Student: How does the starting design sit on its target, an Asp23/Gls24 family envelope stress response protein from Actinomycetota?

Target: MVSLKGRKIERGGIIVVTKKKATFIEEKGVRVEIAESVIAATAIENISDIPGIAGFRDGKIDKVVGRLARGKPTKSVIVTPKEKELVDVDLYLVVQPRVSIPKISNSVKKLIKENIQTLTKVNVDNTIIHVSGIDISKS

Starting minibinder: PSIEEVVAKIIKKFGMKNLSNEIYYDENGKPVLPKFKEGEKVDPEIVKKALKYMRKKKIKGVQHFQDENGNVIKVEV

Folding the sequences together gives this model.
Amino acid sequence: MVSLKGRKIERGGIIVVTKKKATFIEEKGVRVEIAESVIAATAIENISDIPGIAGFRDGKIDKVVGRLARGKPTKSVIVTPKEKELVDVDLYLVVQPRVSIPKISNSVKKLIKENIQTLTKVNVDNTIIHVSGIDISKS
Amino acid sequence: PSIEEVVAKIIKKFGMKNLSNEIYYDENGKPVLPKFKEGEKVDPEIVKKALKYMRKKKIKGVQHFQDENGNVIKVEV
């Protein structure tokens, strides 16, 4: 069986090539596939403007933002492609003490949706904000 | 924003380069080449205009844009 993606199937064994869903937008005969790293870096733009966020599960905001800008993976911002023009986003935050988690969560969901949709026109289906901890290191 | 504007915005934001060129064909099957050299940083406005032209003229092709960090978009017309 010849692979549709240019990979040859060896005789004596069958390698099933599973098409991974890709994030794309399509309009009037033009299709743009957008790497998940582009979407992840876009999703958290200006997230430091939201009060009450101390960081991410795996580092301070600046470290994670810089990592994503360089195309490096993080466990704190996970983008999952869906059927078409649609993604899910999972975000793993550390918050400051004495904050309203529901209020922060709603603000972050709104930010992520606006960032992704404004730049890429990719829609966000589900956004899950995971509060991974509380930063008590500051007074 | 139009899809061409989305492409231009992403290229500008990430400072993308043309990763590869592919042969392009018009609606009559005649080969047409876009004027982007492989490995060259591209002007987002020129890419936007080129995509609009290709769509209007039904020129088919595939273009890959990538920044220095491996962030990729693939554009098919």

Tutor: The binder's first helix lays I3, V6, V7, I10 and F14 against a largely hydrophobic surface, while its second strand pairs with the target backbone at R31, E33 and A35. All structures and binding effects here are computed estimates, which experiments would have to confirm.

Student: Binder P1 rests against target K121 and makes a backbone hydrogen bond to it. Does P1S impair binding?

Tutor: No, predicted binding improves, making this the incumbent, the design to beat. Serine keeps the hydrogen bond without the packing; a more flexible terminus may settle more easily.

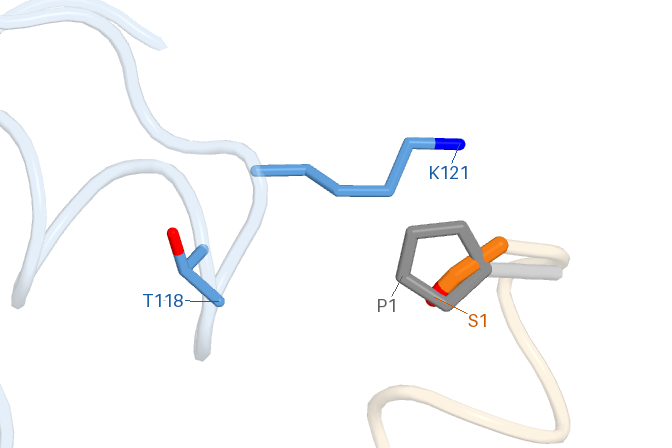
P1S near target T118 and K121, with the old side chain gray, the new orange and target residues blue. Only one of the repeated predictions is pictured each time, with dashes for its possible hydrogen bonds; some don't hold up in repeat predictions, and the text doesn't count them.

Student: V7 contacts target V32. Is V7A likely to strengthen binding?

Tutor: No, it is probably neutral, and the incumbent stays. Alanine only grazes V32, but binder I73 now reaches that residue, perhaps compensating.

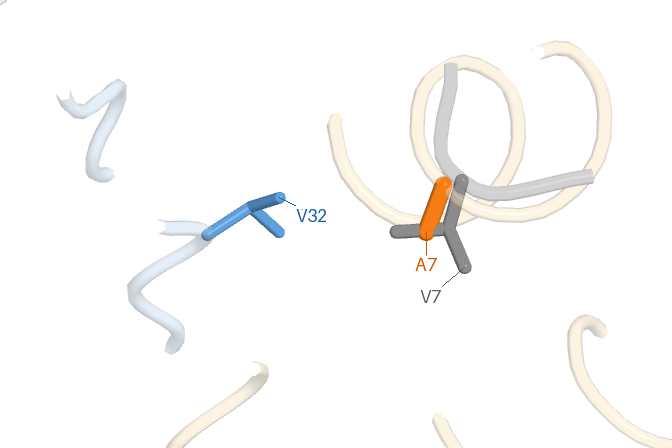
V7A beside target V32.

Student: I3 nestles among target I25, E26, E27, V30 and V32; K13 meets L119 and forms a salt bridge with E45; V77 touches V30. Following I3Q+K13Q+V77A, how does the binder compare?

Tutor: Predicted binding is far worse, with no reliable placement on the target. Losing hydrophobic packing and a charge pair could explain that, though the individual effects are unresolved.

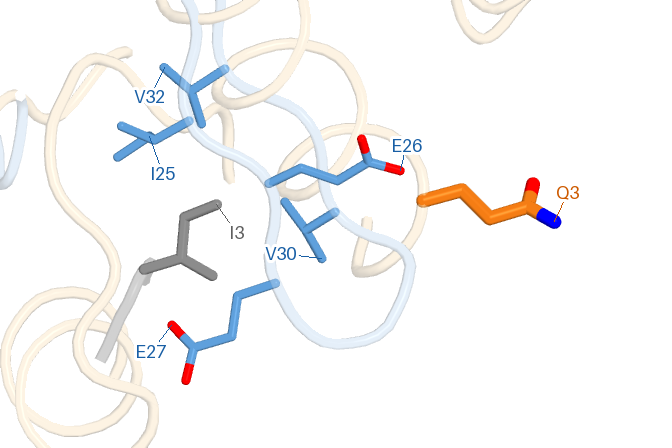
I3Q, overlaid on the earlier pose, with target I25, E26, E27, V30 and V32.

Student: K9 just brushes target T118 and L119. Is K9Q an improvement?

Tutor: No, modelled binding is neither better nor worse. Glutamine still brushes L119, and the charge seems dispensable at this edge. We keep lysine.

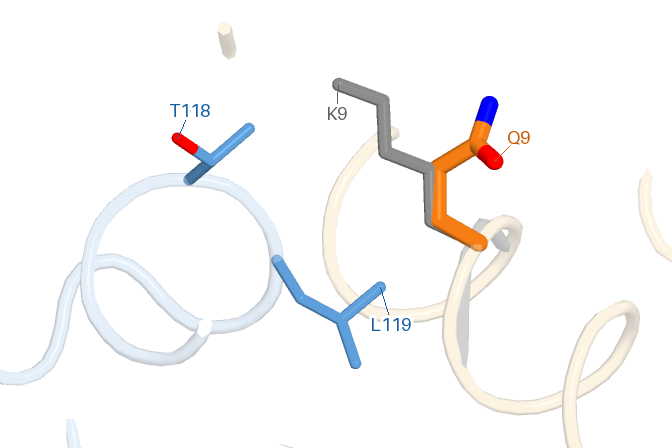
K9Q near target T118 and L119.

Student: Besides that marginal K9, R55 lies against target V30 and the like-charged K28, and I73 against I34. Does K9H+R55M+I73M impair binding?

Tutor: Yes, severely: the prediction finds no convincing arrangement. Any relief of charge repulsion is apparently outweighed, perhaps because flexible methionine substitutes poorly for branched I73, but no replacement is isolated.

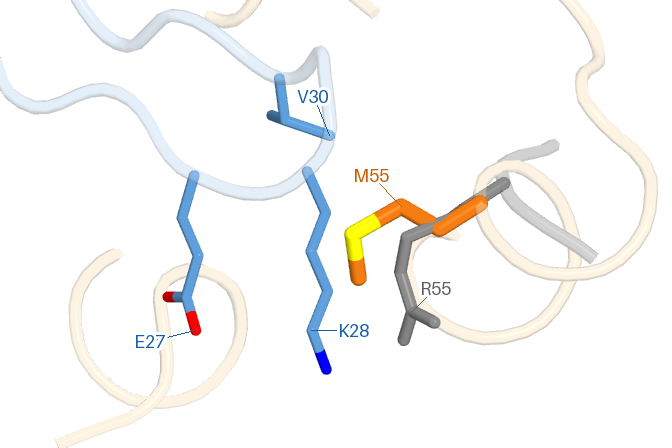
R55M with target E27, K28 and V30.

Student: N69 touches target A69 and R70, hydrogen-bonding to the A69 backbone. V72 pairs with A35, and V75 contacts V32. Is N69Y+V72A+V75P likely to strengthen binding?

Tutor: No, it probably weakens it greatly, leaving the binder's position uncertain. Proline is a suspect, since it lacks an amide hydrogen and distorts strands, but the others could contribute.

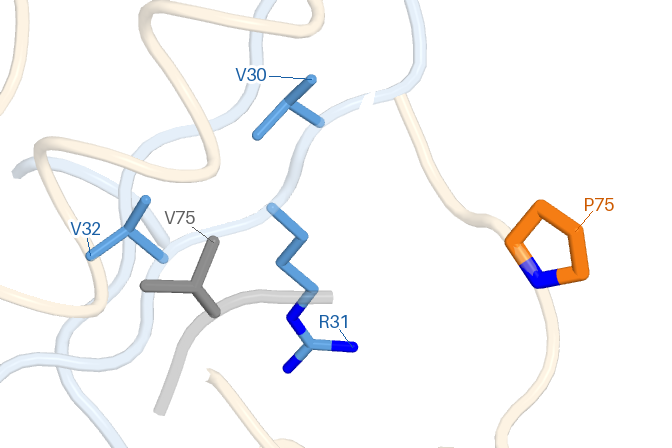
V75P, overlaid on the earlier pose, with target V30, R31 and V32.

Student: F14 covers target V38 and A41, while R55 meets K28 and V30, and V77 also meets V30. How does F14D+R55Q+V77A compare with the incumbent?

Tutor: It is predicted to bind far worse, without a trustworthy pose. Putting a carboxylate against a nonpolar patch is plausibly costly, although the accompanying replacements cloud the attribution.

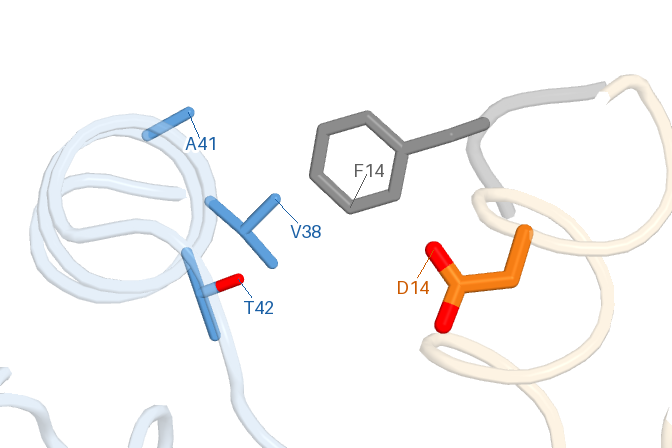
F14D, overlaid on the earlier pose, with target V38, A41 and T42.

Student: S1 hydrogen-bonds to target K121, I10 contacts I34 and L119, and E76 pairs with the R31 backbone. Does S1A+I10M+E76Q represent an improvement?

Tutor: No, a predicted regression. The backbone bonds survive, and methionine even reaches target T120 as well. Its shape may fit less well, or E76's charge may be missed near R31; the contacts don't settle it.

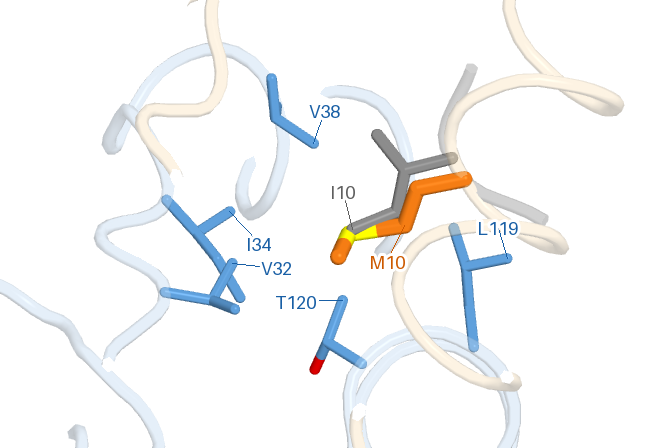
I10M among target V32, I34, V38, L119 and T120.

Student: V6 sits against target I25, T120 and K121. R55 neighbours K28 and V30, and N69 touches R70 and bonds to A69. Does V6I+R55K+N69D impair binding?

Tutor: Yes, computed binding suffers. Isoleucine keeps valine's partners, but K55 retains only target V30, and D69 only R70. Binder S1 loses its hydrogen bond, and binder E4 approaches the like-charged target E27. These changes may add up.

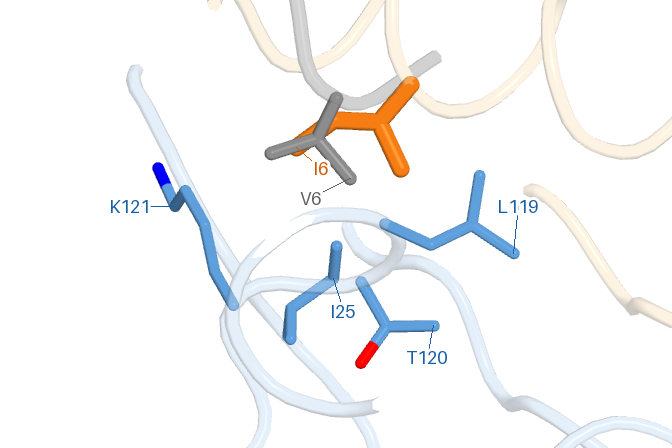
V6I with target I25, L119, T120 and K121.

Student: Is V6L, at that same site between target I25, T120 and K121, likely to strengthen binding?

Tutor: No, it probably weakens it sharply. Leucine retains T120 and K121 but loses I25. It branches farther from the backbone than valine, which may suit this space poorly.

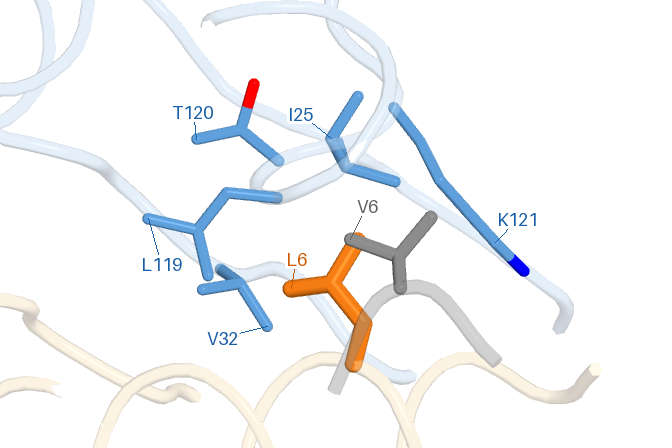
V6L among target I25, V32, L119, T120 and K121.

Student: And how does V6I alone compare, given valine's contacts with target I25, T120 and K121?

Tutor: It is expected to bind comparably, so valine stays. Isoleucine preserves those contacts and shares valine's beta branching, suggesting that shape matters here. The earlier combination's setback probably involves R55K or N69D.

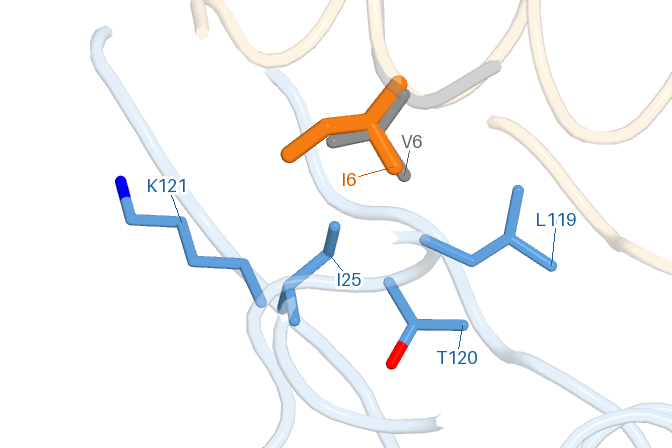
V6I beside target I25, L119, T120 and K121.

Student: V72 pairs with target A35 through its backbone. Is V72A an improvement?

Tutor: Yes, a predicted improvement, and it joins S1 in the incumbent. The pairing persists, though binder N69 no longer leans on target A69. A smaller side chain may ease the strand's fit; no new contact accounts for the gain.

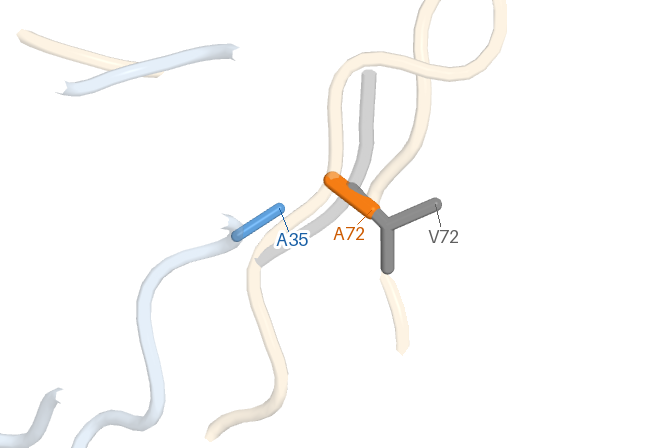
V72A beside target A35.

Student: In this incumbent, K9 still skims target T118 and L119. Does K9Q impair binding now?

Tutor: No, modelled binding is left intact. Glutamine skims the same residues, again suggesting a tolerant position. The incumbent is unchanged.

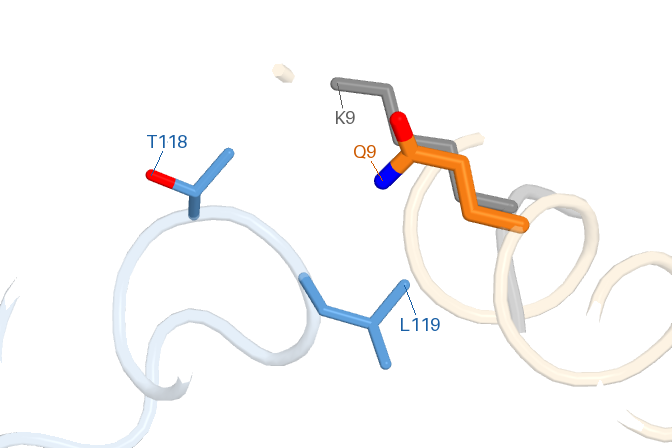
K9Q beside target T118 and L119.

Student: I10 spans target I34 and L119. Is I10V likely to strengthen binding?

Tutor: No, it probably weakens it. Valine keeps L119 but loses I34, so it seems too short to bridge the target's strand and helix.

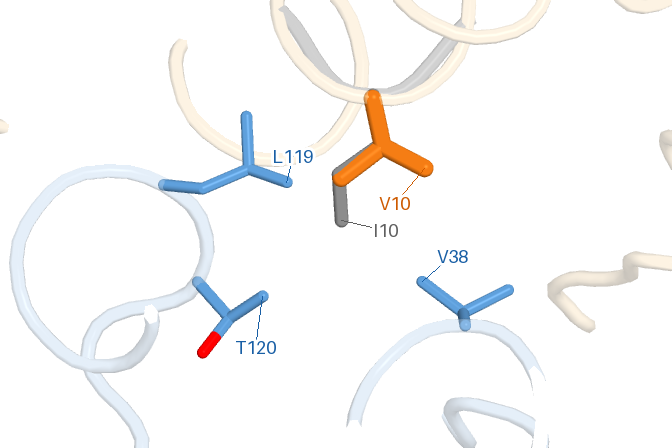
I10V, with the old binder overlaid on the new pose, near target V38, L119 and T120.

Student: N18 and Y53 have no lasting contact with the target, and A72 pairs with its A35. Following N18P+Y53E+A72S, how does the binder compare?

Tutor: It is predicted to bind better and becomes the incumbent, carrying all of these. S72 keeps the pairing, P18 and E53 still make no persistent contact, and binder V77 leaves target V30. Proline might stiffen its loop, but the contacts neither explain the gain nor identify its source.

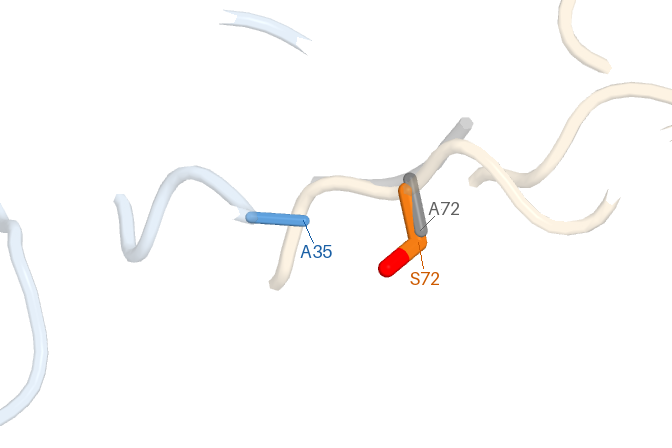
A72S beside target A35.

Student: S2 lightly touches target E27. Does S2N represent an improvement?

Tutor: No, computed binding is about the same, so serine stays. Asparagine touches E27 just as lightly, and either residue can cap a helix.

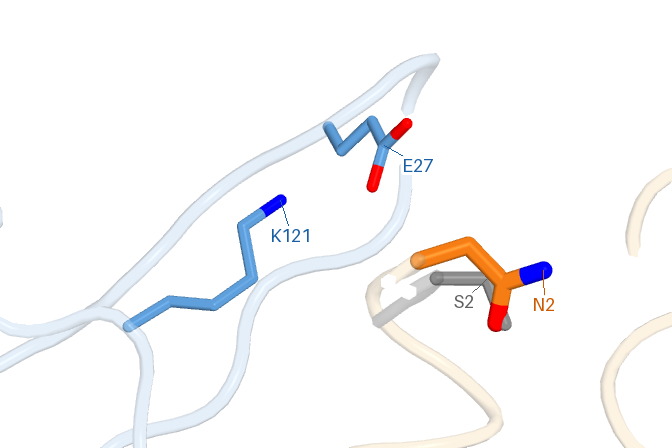
S2N near target E27 and K121.

Student: S72 holds the backbone pairing with target A35. Does S72V impair binding?

Tutor: Yes, predicted binding is impaired, although the pairing survives and binder N71 gains contact with target V38. Valine has now trailed both alanine and serine, suggesting that this position prefers something small.

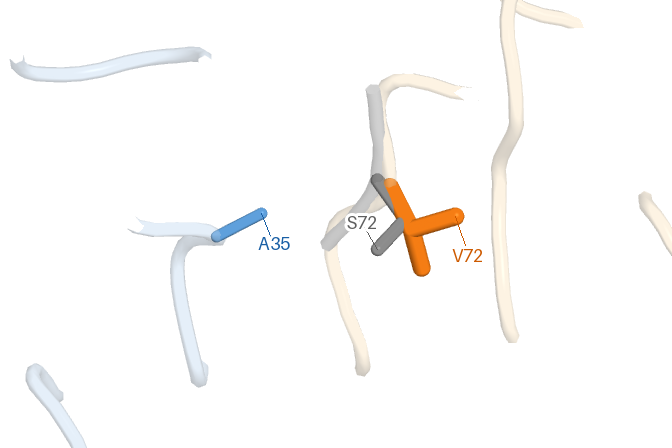
S72V beside target A35.

Student: K74 pairs with the backbone of target E33. Is K74I likely to strengthen binding?

Tutor: No, it is probably neutral. Isoleucine keeps the pairing and adds side-chain contact with E33, perhaps offsetting the loss of a positive charge near that glutamate. Lysine stays.

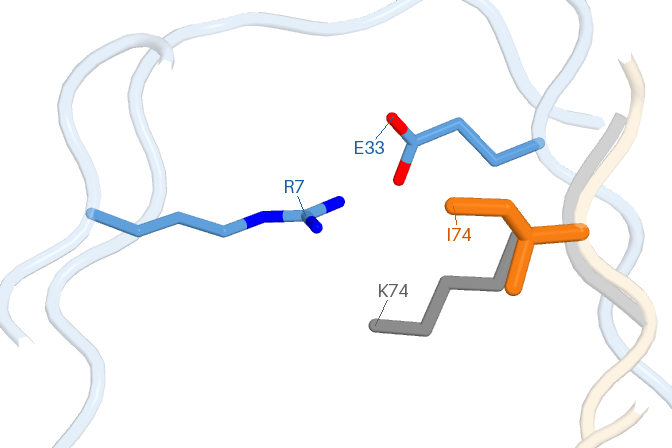
K74I with target R7 and E33.

Student: Which design is best overall?

Tutor: The one carrying P1S+N18P+Y53E+V72S, which has a confidently modelled interface and is predicted to bind far better than the start.

Final minibinder: SSIEEVVAKIIKKFGMKPLSNEIYYDENGKPVLPKFKEGEKVDPEIVKKALKEMRKKKIKGVQHFQDENGNSIKVEV

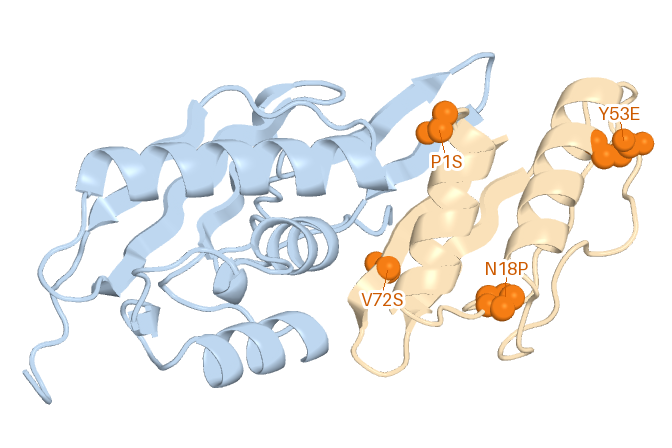
The final complex, with the target pale blue, the binder pale orange and side chains differing from the start as orange spheres.

Student: So what does this target want from a binder?

Tutor: The predictions favor a hydrophobic helix face beside a paired strand. On the helix, they favor beta-branched valine or isoleucine at position 6, reaching target I25, and isoleucine at 10, spanning I34 and L119. I3 against the target strand, F14 over V38 and A41, and K13's salt bridge to E45 look worth keeping, though they are changed only in combinations.

On the binder's strand, positions 72, 74 and 76 supply backbone bonds, while I73 and V75 cover target I34 and V32. Small alanine or serine is favored at 72, and serine over proline at 1. Positions 2, 7, 9 and 74 tolerate the single replacements tried.

The predictions argue against leucine at 6 and valine at 10 or 72. Less directly, they discourage polar residues on the hydrophobic face and proline within the paired strand.